# Substitutions in a nanobody against a Tse2 toxin domain protein

The target was a eukaryotic Tse2 ADP-ribosyltransferase toxin domain-containing protein, possibly one domain of it: MSLVKRFNIFPRTLYRVQPKIAVNLRNYETQMALGRTSYDLKTVNGLVMPAVGEEFIGPNGMSLRPATDKMIGILKEFKGEPRVYAMLEGSPVPAGLVVLHEHSDHYSLQTSEPITLDALNAKMTEFLKTIPSQTREQFFAQMADEDDQDN

The starting binder was a nanobody: QVQLQESGGGLVQAGGSLRLSCTTSGFPAAFLPVSWFRQAPGEEREFVGAISAARGRTDYADSVKGRFTISRDNAKNTFYLQMNSLKTEDTAVYYCAASRRLTLLSRSESKYKYWGQGTQVTVSS

Predicted starting complex, target first:
């Protein structure tokens, strides 16, 4: 059984794919009201709560992935013109946020303290503004060079 | 494809300063490790210094450490080599080189796939 691990420094290069800079994490209750099955987090009394404990119990933040075949597949199927935001290995996680390694190649950026969803979205949006991004095509070009093993 | 063009070379007196530029296109500068190399007539090309992607970690040859500084301006897609306290031994054609391998920081020219045409720096006594 894999345990959830928590980091204040990005443990590896992780990517976030979004169509726009603004972060709009999907609240479970809102998604249920729209008849949808996917969500990013739940709230308790209007607050997103930090995840505690040693096991993964459900989504609670912004999904992040390393550059794996699964990530590439998701990006190939992404509609429109997404941006790929790169959180480079060894860079600091912003204050009030934490990175979780939940299982396999699944990571997430989550709150480390109780916070409203609007404040969390704003904080994460400001973070994405500070990091580099690339187009889907540029990401694939980078991956081709990485797989080339020409070092 | 990544394209590189050096500029800013010229004639300078020993002890002087010069700033070289390397303008990149075809890929965001924030994701490009870049290195500078130089070659004097009749010599093998030698490593000058390198800067990694985004976080800007640097490495310099011992012969230029403390005198040369690499920097980047991601908004202008430009890398710079600031050369201070120039010596006649610094006379060479200077090349910038790049890779799309995000974490690369290497002294080996074989690790860099994309190259500029070079710019001449001549240091007179």
């Amino acid at each position: 059984m894999s345990l959830v691990k928590r980091f204040n420094i990005f443990p590896r290069t992780l990517y976030r794919v979004q169509p726009k800079i603004a972060v709009n994490l999907r609240n479970y209750e809102t998604q249920m009201a729209l008849g949808r099955t996917s969500y990013d987090l739940k709230t308790v009394n209007g607050l997103v709560m930090p995840a505690v404990g040693e096991e993964f119990i459900g989504p609670n933040g912004m999904s992040l992935r390393p550059a794996t075949d699964k990530m590439i597949g998701i990006l190939k199927e992404f509609k429109g013109e997404p941006r790929v935001y790169a959180m480079l290995e060894g860079s600091p996680v912003p204050a009030g946020l934490v990175v979780l390694h939940e299982h396999s190649d699944h990571y997430s950026l989550q709150t480390s303290e109780p916070i409203t969803l609007d404040a969390l979205n704003a904080k994460m949006t400001e973070f994405l503004k500070t990091i580099p991004s690339q187009t889907r095509e540029q990401f694939f070009a980078q991956m081709a060079d990485e797989d080339d093993q020409d070092n | 494809q990544v394209q590189l063009q050096e500029s800013g070379g010229g004639l300078v007196q020993a002890g002087g300063s010069l700033r070289l530029s390397c303008t990149t296109s075809g890929f965001p500068a924030a994701f490009l490790p870049v290195s500078w190399f130089r070659q004097a007539p009749g010599e093998e090309r030698e490593f000058v210094g390198a800067i990694s992607a985004a976080r800007g970690r640097t490495d310099y040859a011992d012969s230029v450490k403390g005198r040369f500084t690499i920097s980047r301006d991601n908004a202008k897609n430009t890398f710079y080599l600031q050369m201070n306290s120039l010596k006649t031994e610094d006379t060479a054609v200077y090349y910038c080189a790049a890779s799309r391998r995000l974490t690369l920081l290497s002294r080996s020219e074989s690790k860099y796939k994309y190259w500029g045409q070079g710019t001449q720096v001549t240091v007179s006594s």

The site combined a target helix, bearing Gln138 and the acidic Asp145 and Glu146, with strand residue Ala86 and the loops around Leu88 and Pro132. The binder met it through its three variable loops, CDR1, CDR2 and CDR3. Numbering is sequential along each chain and follows no antibody scheme.

All structures were computed, and every verdict on binding came from a predicted interface score rather than a measurement.

## 1. Phe31→Tyr

Phe31→Tyr in CDR1 was predicted to impair binding. The phenylalanine had rested against the target's Ala86, Pro132, Ser133 and Gln134, whereas the variant could not be placed reliably. The added hydroxyl may have suited this partly nonpolar patch poorly.

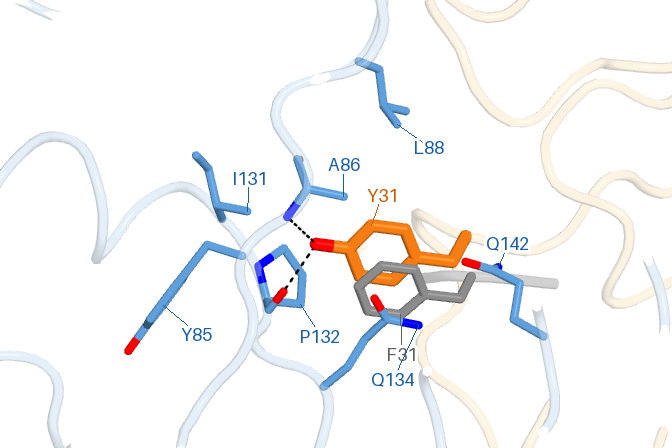
Phe31→Tyr, with the old side chain gray, the new one orange, and target residues including Ala86, Pro132 and Gln134 blue. Each close-up shows one of several predicted models, with close polar atoms joined by dashes; the text counts only contacts that most of the models share.

## 2. Ala30→Gly and Leu102→Asp

Ala30→Gly in CDR1 with Leu102→Asp in CDR3 gave a predicted loss. Ala30 had grazed target Pro132, while Leu102 had lain against target Leu88 and hydrogen-bonded through its backbone to Glu146. No dependable pose emerged, perhaps because aspartate brought negative charge beside a hydrophobic residue and an acid.

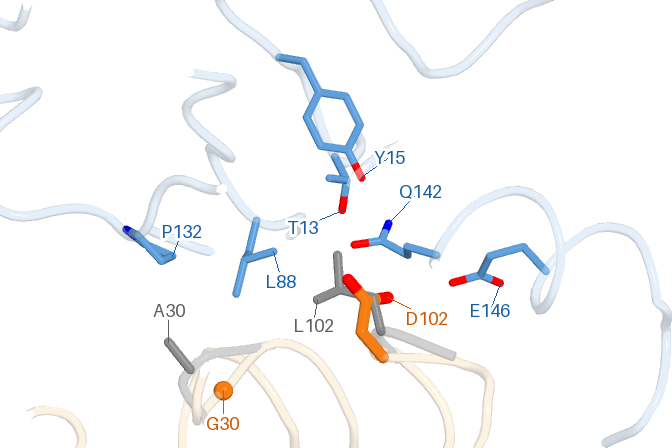
Ala30→Gly and Leu102→Asp laid onto the earlier pose, with target Leu88, Pro132 and Glu146.

## 3. Arg55→Gly and Arg100→His

Arg55→Gly in CDR2 plus Arg100→His in CDR3 was inferior by the score. Arg55 had touched target Gly90 and Ser91, and Arg100 had packed against the helix at Ala141 and Asp145, forming a salt bridge with the latter. The variant's placement was uncertain. Histidine, shorter and mostly neutral, would probably replace that bridge poorly.

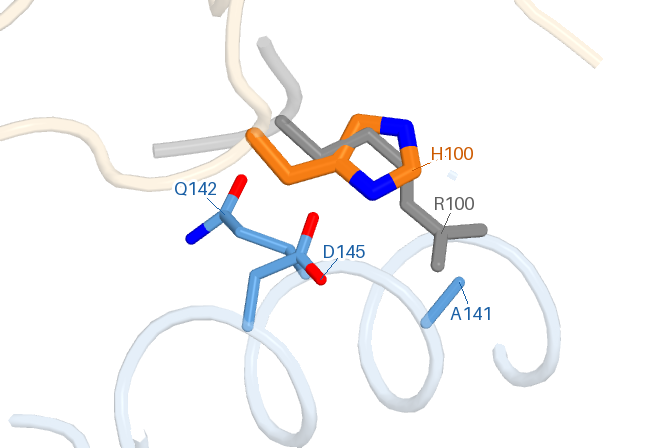
Arg100→His beside target Ala141, Gln142 and Asp145.

## 4. Ala54→Val and Thr103→Arg

Together, Ala54→Val in CDR2 and Thr103→Arg in CDR3 were predicted to impair binding. Ala54 had contacted target Leu88, and Thr103 had only brushed target Glu146. The larger side chains yielded no trustworthy complex, and the old contacts did not explain why.

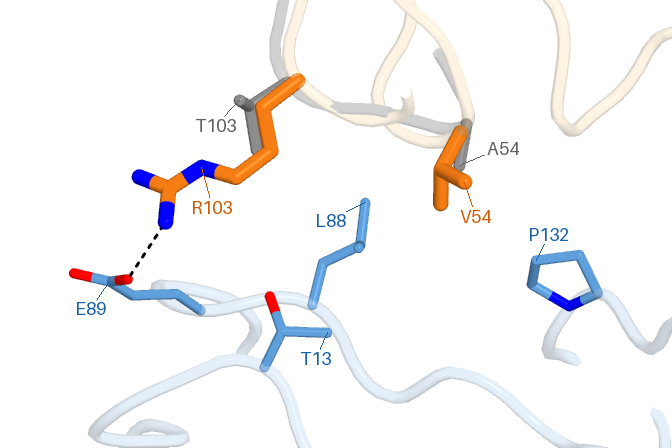
Ala54→Val and Thr103→Arg with target Thr13, Leu88 and Glu89.

## 5. Pro28→Glu and Arg55→Gly

A predicted loss followed Pro28→Glu in CDR1 with Arg55→Gly in CDR2. Pro28 had leaned on target Gln138, and Arg55 on target Gly90 and Ser91, but the new arrangement was unresolved. Removing a proline and adding a glycine may have loosened both loops.

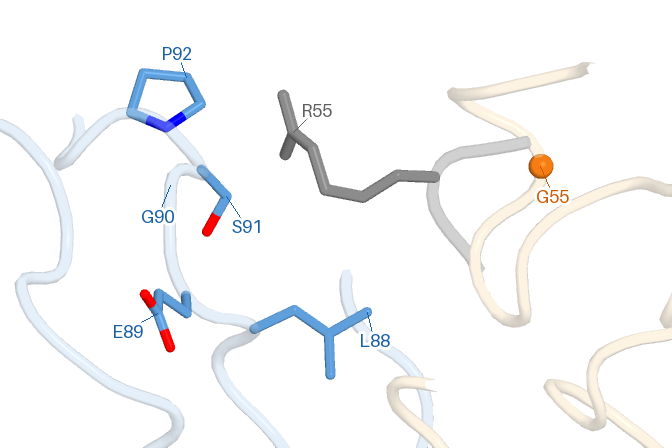
Arg55→Gly overlaid on the earlier pose, near target Gly90 and Ser91.

## 6. Arg100→Ser and Arg101→Asn

The CDR3 pair Arg100→Ser and Arg101→Asn was inferior by the score. Arg100 had bridged to target Asp145, and Arg101 had lain along Asp145 and Glu146. The variant lacked a credible pose, plausibly because short, neutral side chains complemented the acidic helix less well.

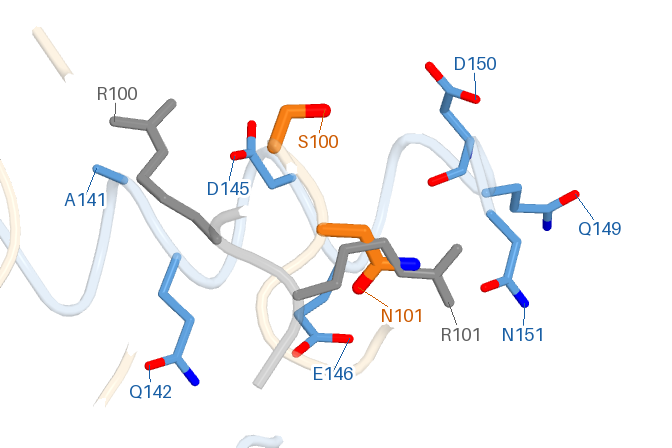
Arg100→Ser and Arg101→Asn on the earlier pose, with target Asp145 and Glu146.

## 7. Pro28→Ser and Arg101→Asp

Combining Pro28→Ser in CDR1 with Arg101→Asp in CDR3 was predicted to impair binding. Both original residues had met the target helix, at Gln138 and at Asp145 and Glu146 respectively. New contacts could not be assigned, but those two acids would be expected to repel an aspartate.

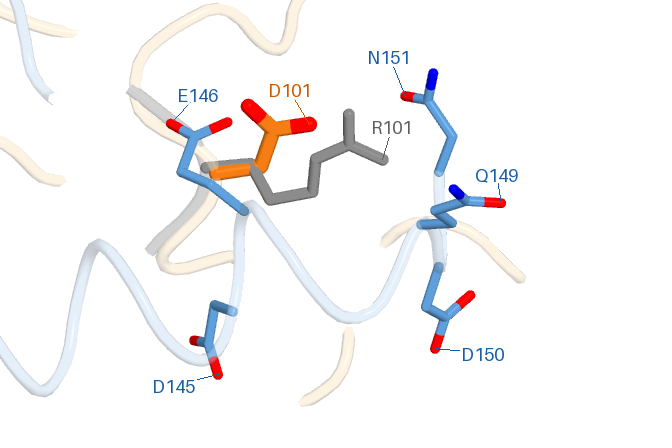
Arg101→Asp superimposed on the earlier pose, beside target Asp145 and Glu146.

## 8. Phe27→Met

Phe27→Met in CDR1 produced a predicted loss, leaving the starting nanobody as the best design so far. The ring had rested on target Gln138, and the variant had no reliable placement. Flexible methionine may have lacked the flat surface needed there.

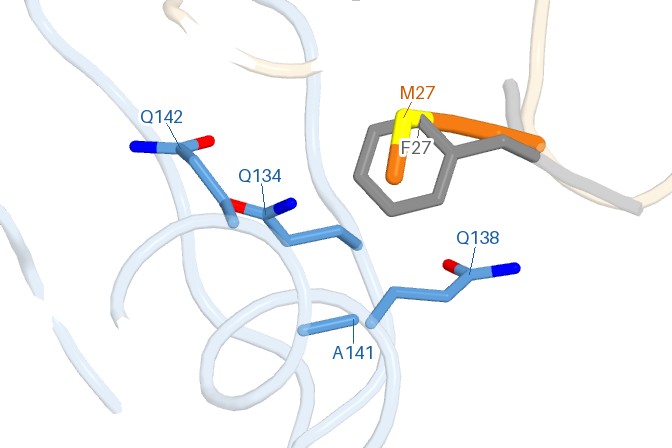
Phe27→Met on the earlier pose, with target Gln138 and Gln142.

## 9. Gly56→Asn and Thr103→Arg

Gly56→Asn in CDR2 with Thr103→Arg in CDR3 gave a large predicted gain, and both were carried forward. Position 56 had no lasting target contact before or after. Where Thr103 had skimmed target Glu146, Arg103 formed a salt bridge with target Glu89. Binder Arg55 also gained a bridge to Glu89, and binder Leu102 reached target Thr13.

Two arginines pairing with one acid offered a plausible explanation. However, Arg103 had also been part of the loss in step 4, so neither substitution could take sole credit.

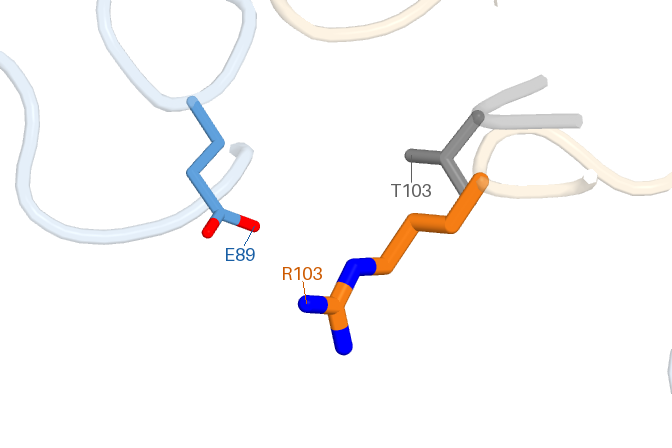
Thr103→Arg with target Glu89.

## 10. Arg100→Thr and Arg103→Asn

Against the new best design, Arg100→Thr with Arg103→Asn in CDR3 was far inferior by the score. These arginines had bridged to target Asp145 and Glu89 respectively. No convincing pose remained, probably because neutral replacements gave up charge pairing on both the helix and the loop.

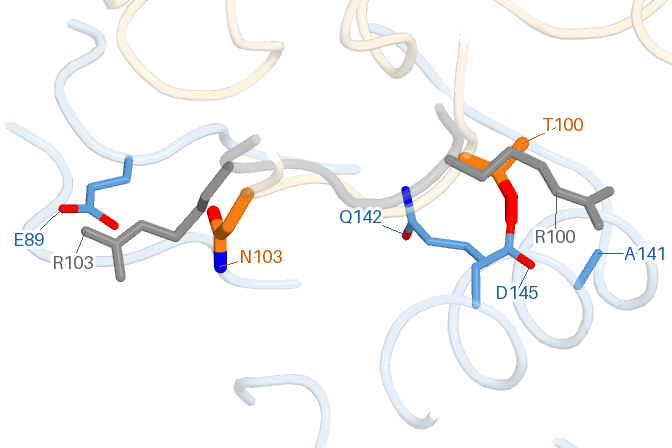
Arg100→Thr and Arg103→Asn with target Glu89 and Asp145.

## 11. Phe27→Ile and Arg55→Ser

Phe27→Ile in CDR1 and Arg55→Ser in CDR2 were jointly predicted to impair binding severely. Phe27 had contacted target Gln138, while Arg55 had lain against target Glu89 and Gly90, bridging to the acid. The variant could not be positioned with confidence, and losing either the ring or the charge could have contributed.

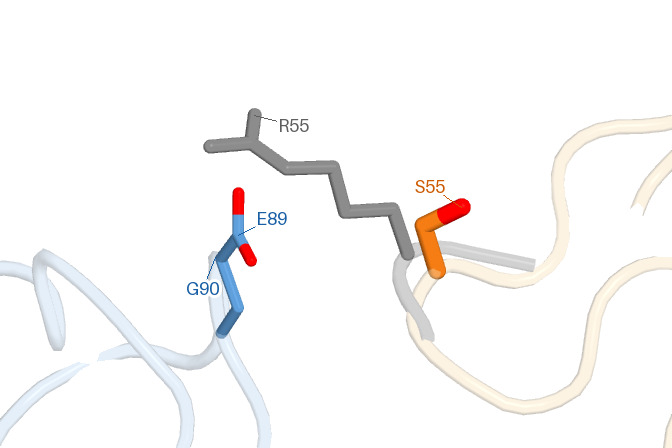
Arg55→Ser laid onto the earlier pose, near target Glu89 and Gly90.

## 12. Ser52→Thr and Ala54→Val

The CDR2 pair Ser52→Thr and Ala54→Val was superior by the score and joined the best design so far. Neither position had held a steady target contact in the step 9 design. Thr52 still made none, but Val54 now packed against target Glu89, while binder Arg55 gave up its packing there and kept its salt bridge.

Valine's extra bulk may have helped, although it was not tested alone. Val54 and Arg103 together had lost in step 4, which suggested that their value depended on the neighbouring binder residues 52 and 56.

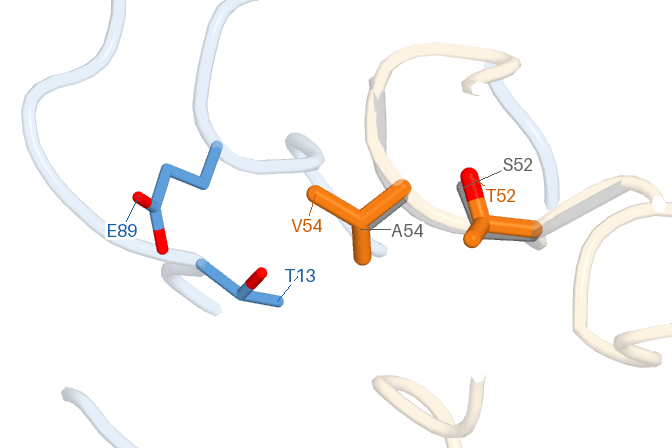
Ser52→Thr and Ala54→Val with target Thr13 and Glu89.

## 13. Phe31→Pro and Tyr112→Glu

Phe31→Pro in CDR1 with Tyr112→Glu in CDR3 brought a large predicted loss. Phe31 had covered target Ala86 and Pro132 through Gln134, whereas Tyr112 had no consistent partner on the target. The resulting pose was uncertain. Proline may have left the patch uncovered, or glutamate may have disturbed CDR3.

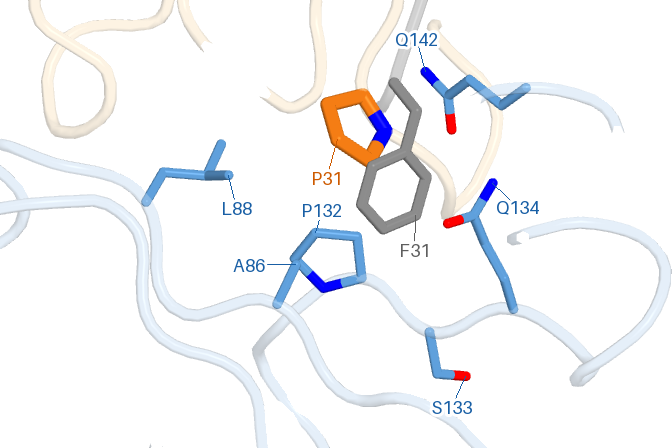
Phe31→Pro with target Ala86, Pro132, Ser133 and Gln134.

## 14. Lys111→Thr and Lys113→Tyr

Lys111→Thr and Lys113→Tyr, both in CDR3, were predicted to impair binding greatly. Lys111 had just reached target Asn151, and Lys113 had formed a salt bridge with target Asp145. No dependable complex was found, consistent with a need for positive charge near this acidic stretch.

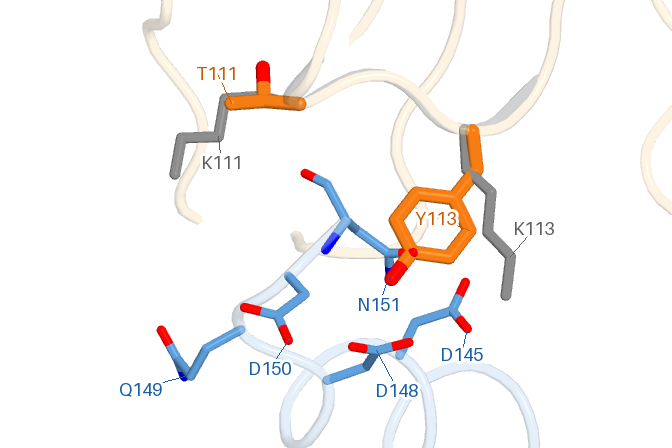
Lys111→Thr and Lys113→Tyr on the earlier pose, with target Asp145, Asp148 and Asn151.

## 15. Pro33→Thr and Lys113→Arg

Pro33→Thr in CDR1 with Lys113→Arg in CDR3 left predicted binding essentially unchanged, and neither was kept. Position 33 made no steady target contact in either form. Arg113 retained the bridge to target Asp145 and added one to Asp148.

Elsewhere, binder Arg55 regained packing against target Glu89, binder Leu102 traded target Leu88 for Gln142, and binder Tyr114 lost a hydrogen bond to Asp145. These shifts may have cancelled out.

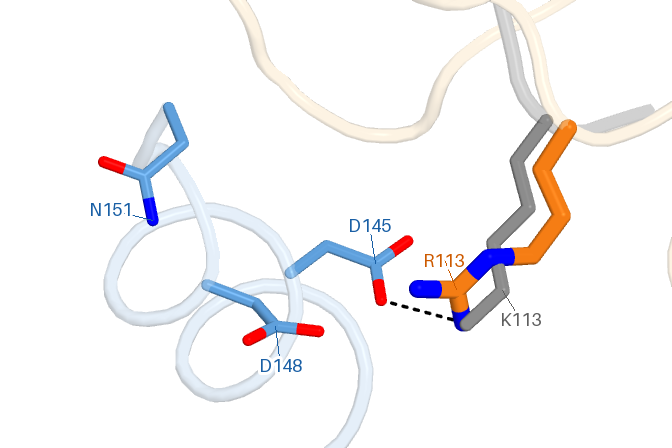
Lys113→Arg beside target Asp145 and Asp148.

## 16. Gly26→Leu and Arg100→Thr

With Gly26→Leu in CDR1 and Arg100→Thr in CDR3, the design was far inferior by the score. Gly26 had lightly touched target Gln138, and Arg100 had engaged target Ala141 and Asp145. The new interface was unresolved. Threonine could not supply the salt bridge, and leucine may also have crowded CDR1.

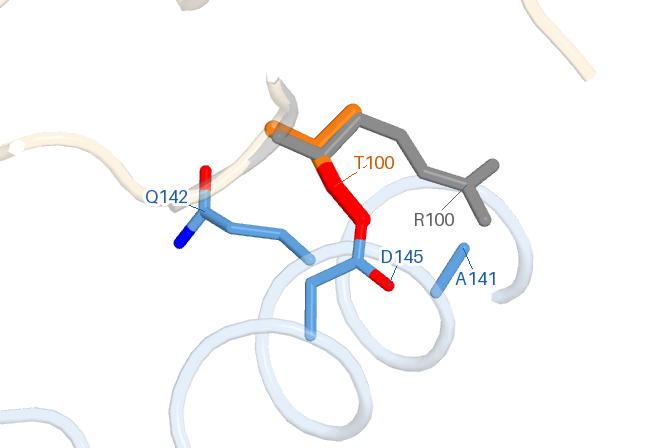
Arg100→Thr with target Ala141, Gln142 and Asp145.

## 17. Phe31→Leu

Phe31→Leu in CDR1 was predicted to improve binding and was carried forward. Leucine kept the contacts with target Ala86, Pro132 and Gln134 and exchanged Ser133 for Leu88. Nearby, binder Gly26 gained a backbone hydrogen bond to target Gln138, binder Phe27 reached target Gln142, and binder Pro28 moved from Gln138 to Gln134. A smaller, branched hydrophobic side chain apparently let the loop settle more snugly.

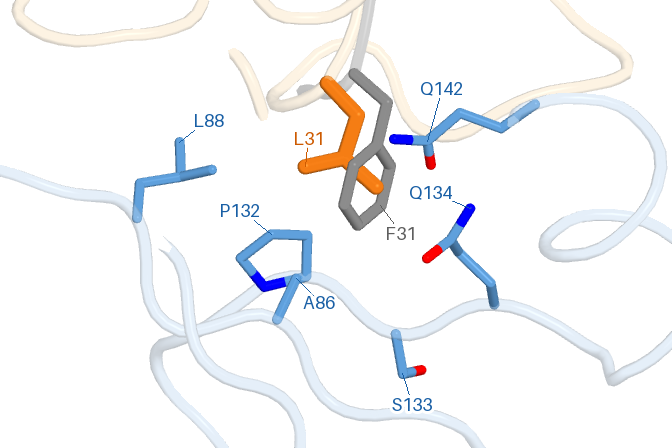
Phe31→Leu with target Ala86, Leu88, Pro132 and Gln134.

## 18. Leu31→Asn

Leu31→Asn in CDR1 caused a large predicted loss. Leucine had nestled among target Ala86, Leu88, Pro132 and Gln134, while the variant had no credible placement. Asparagine is similar in size but polar, so hydrophobic character probably mattered here.

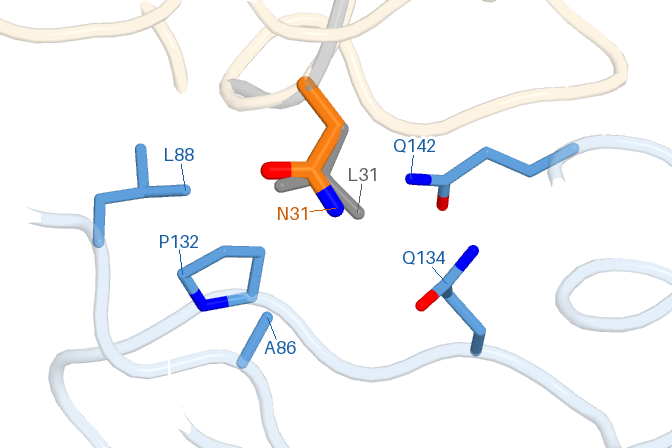
Leu31→Asn overlaid on the earlier pose, with target Ala86, Leu88 and Pro132.

## The resulting design

The best design overall came from step 17 and carried Phe31→Leu, Ser52→Thr, Ala54→Val, Gly56→Asn and Thr103→Arg. It was far superior to the start by the score, with a confidently predicted interface.

Its sequence was: QVQLQESGGGLVQAGGSLRLSCTTSGFPAALLPVSWFRQAPGEEREFVGAITAVRNRTDYADSVKGRFTISRDNAKNTFYLQMNSLKTEDTAVYYCAASRRLRLLSRSESKYKYWGQGTQVTVSS

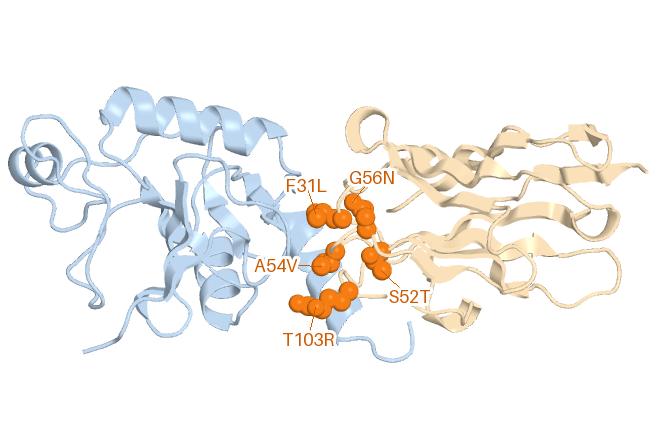
The whole final complex, with the target pale blue, the binder pale orange, and side chains that differ from the start as orange spheres.

## What this target wants from a binder

The predictions favored positive charge facing two acidic areas. Binder Arg55 and Arg103 paired with target Glu89, while binder Arg100 and Lys113 paired with target Asp145, with Arg101 alongside. Arginine also appeared acceptable at position 113. Every variant that removed one of these charges fared worse, although each carried a second substitution.

Over target Ala86, Leu88 and Pro132, the predictions favored a hydrophobic side chain at binder position 31, with leucine ahead of phenylalanine. Against target Gln138, they preferred phenylalanine to methionine at position 27. Support for Leu102 and Pro28, and for Thr52, Val54 and Asn56 in CDR2, came only from paired substitutions.

The predictions argued against tyrosine or asparagine at binder position 31 and against losing the ring at 27. More tentatively, they disfavored proline at 31 and acidic side chains at 101 or 102, next to the target's acidic helix.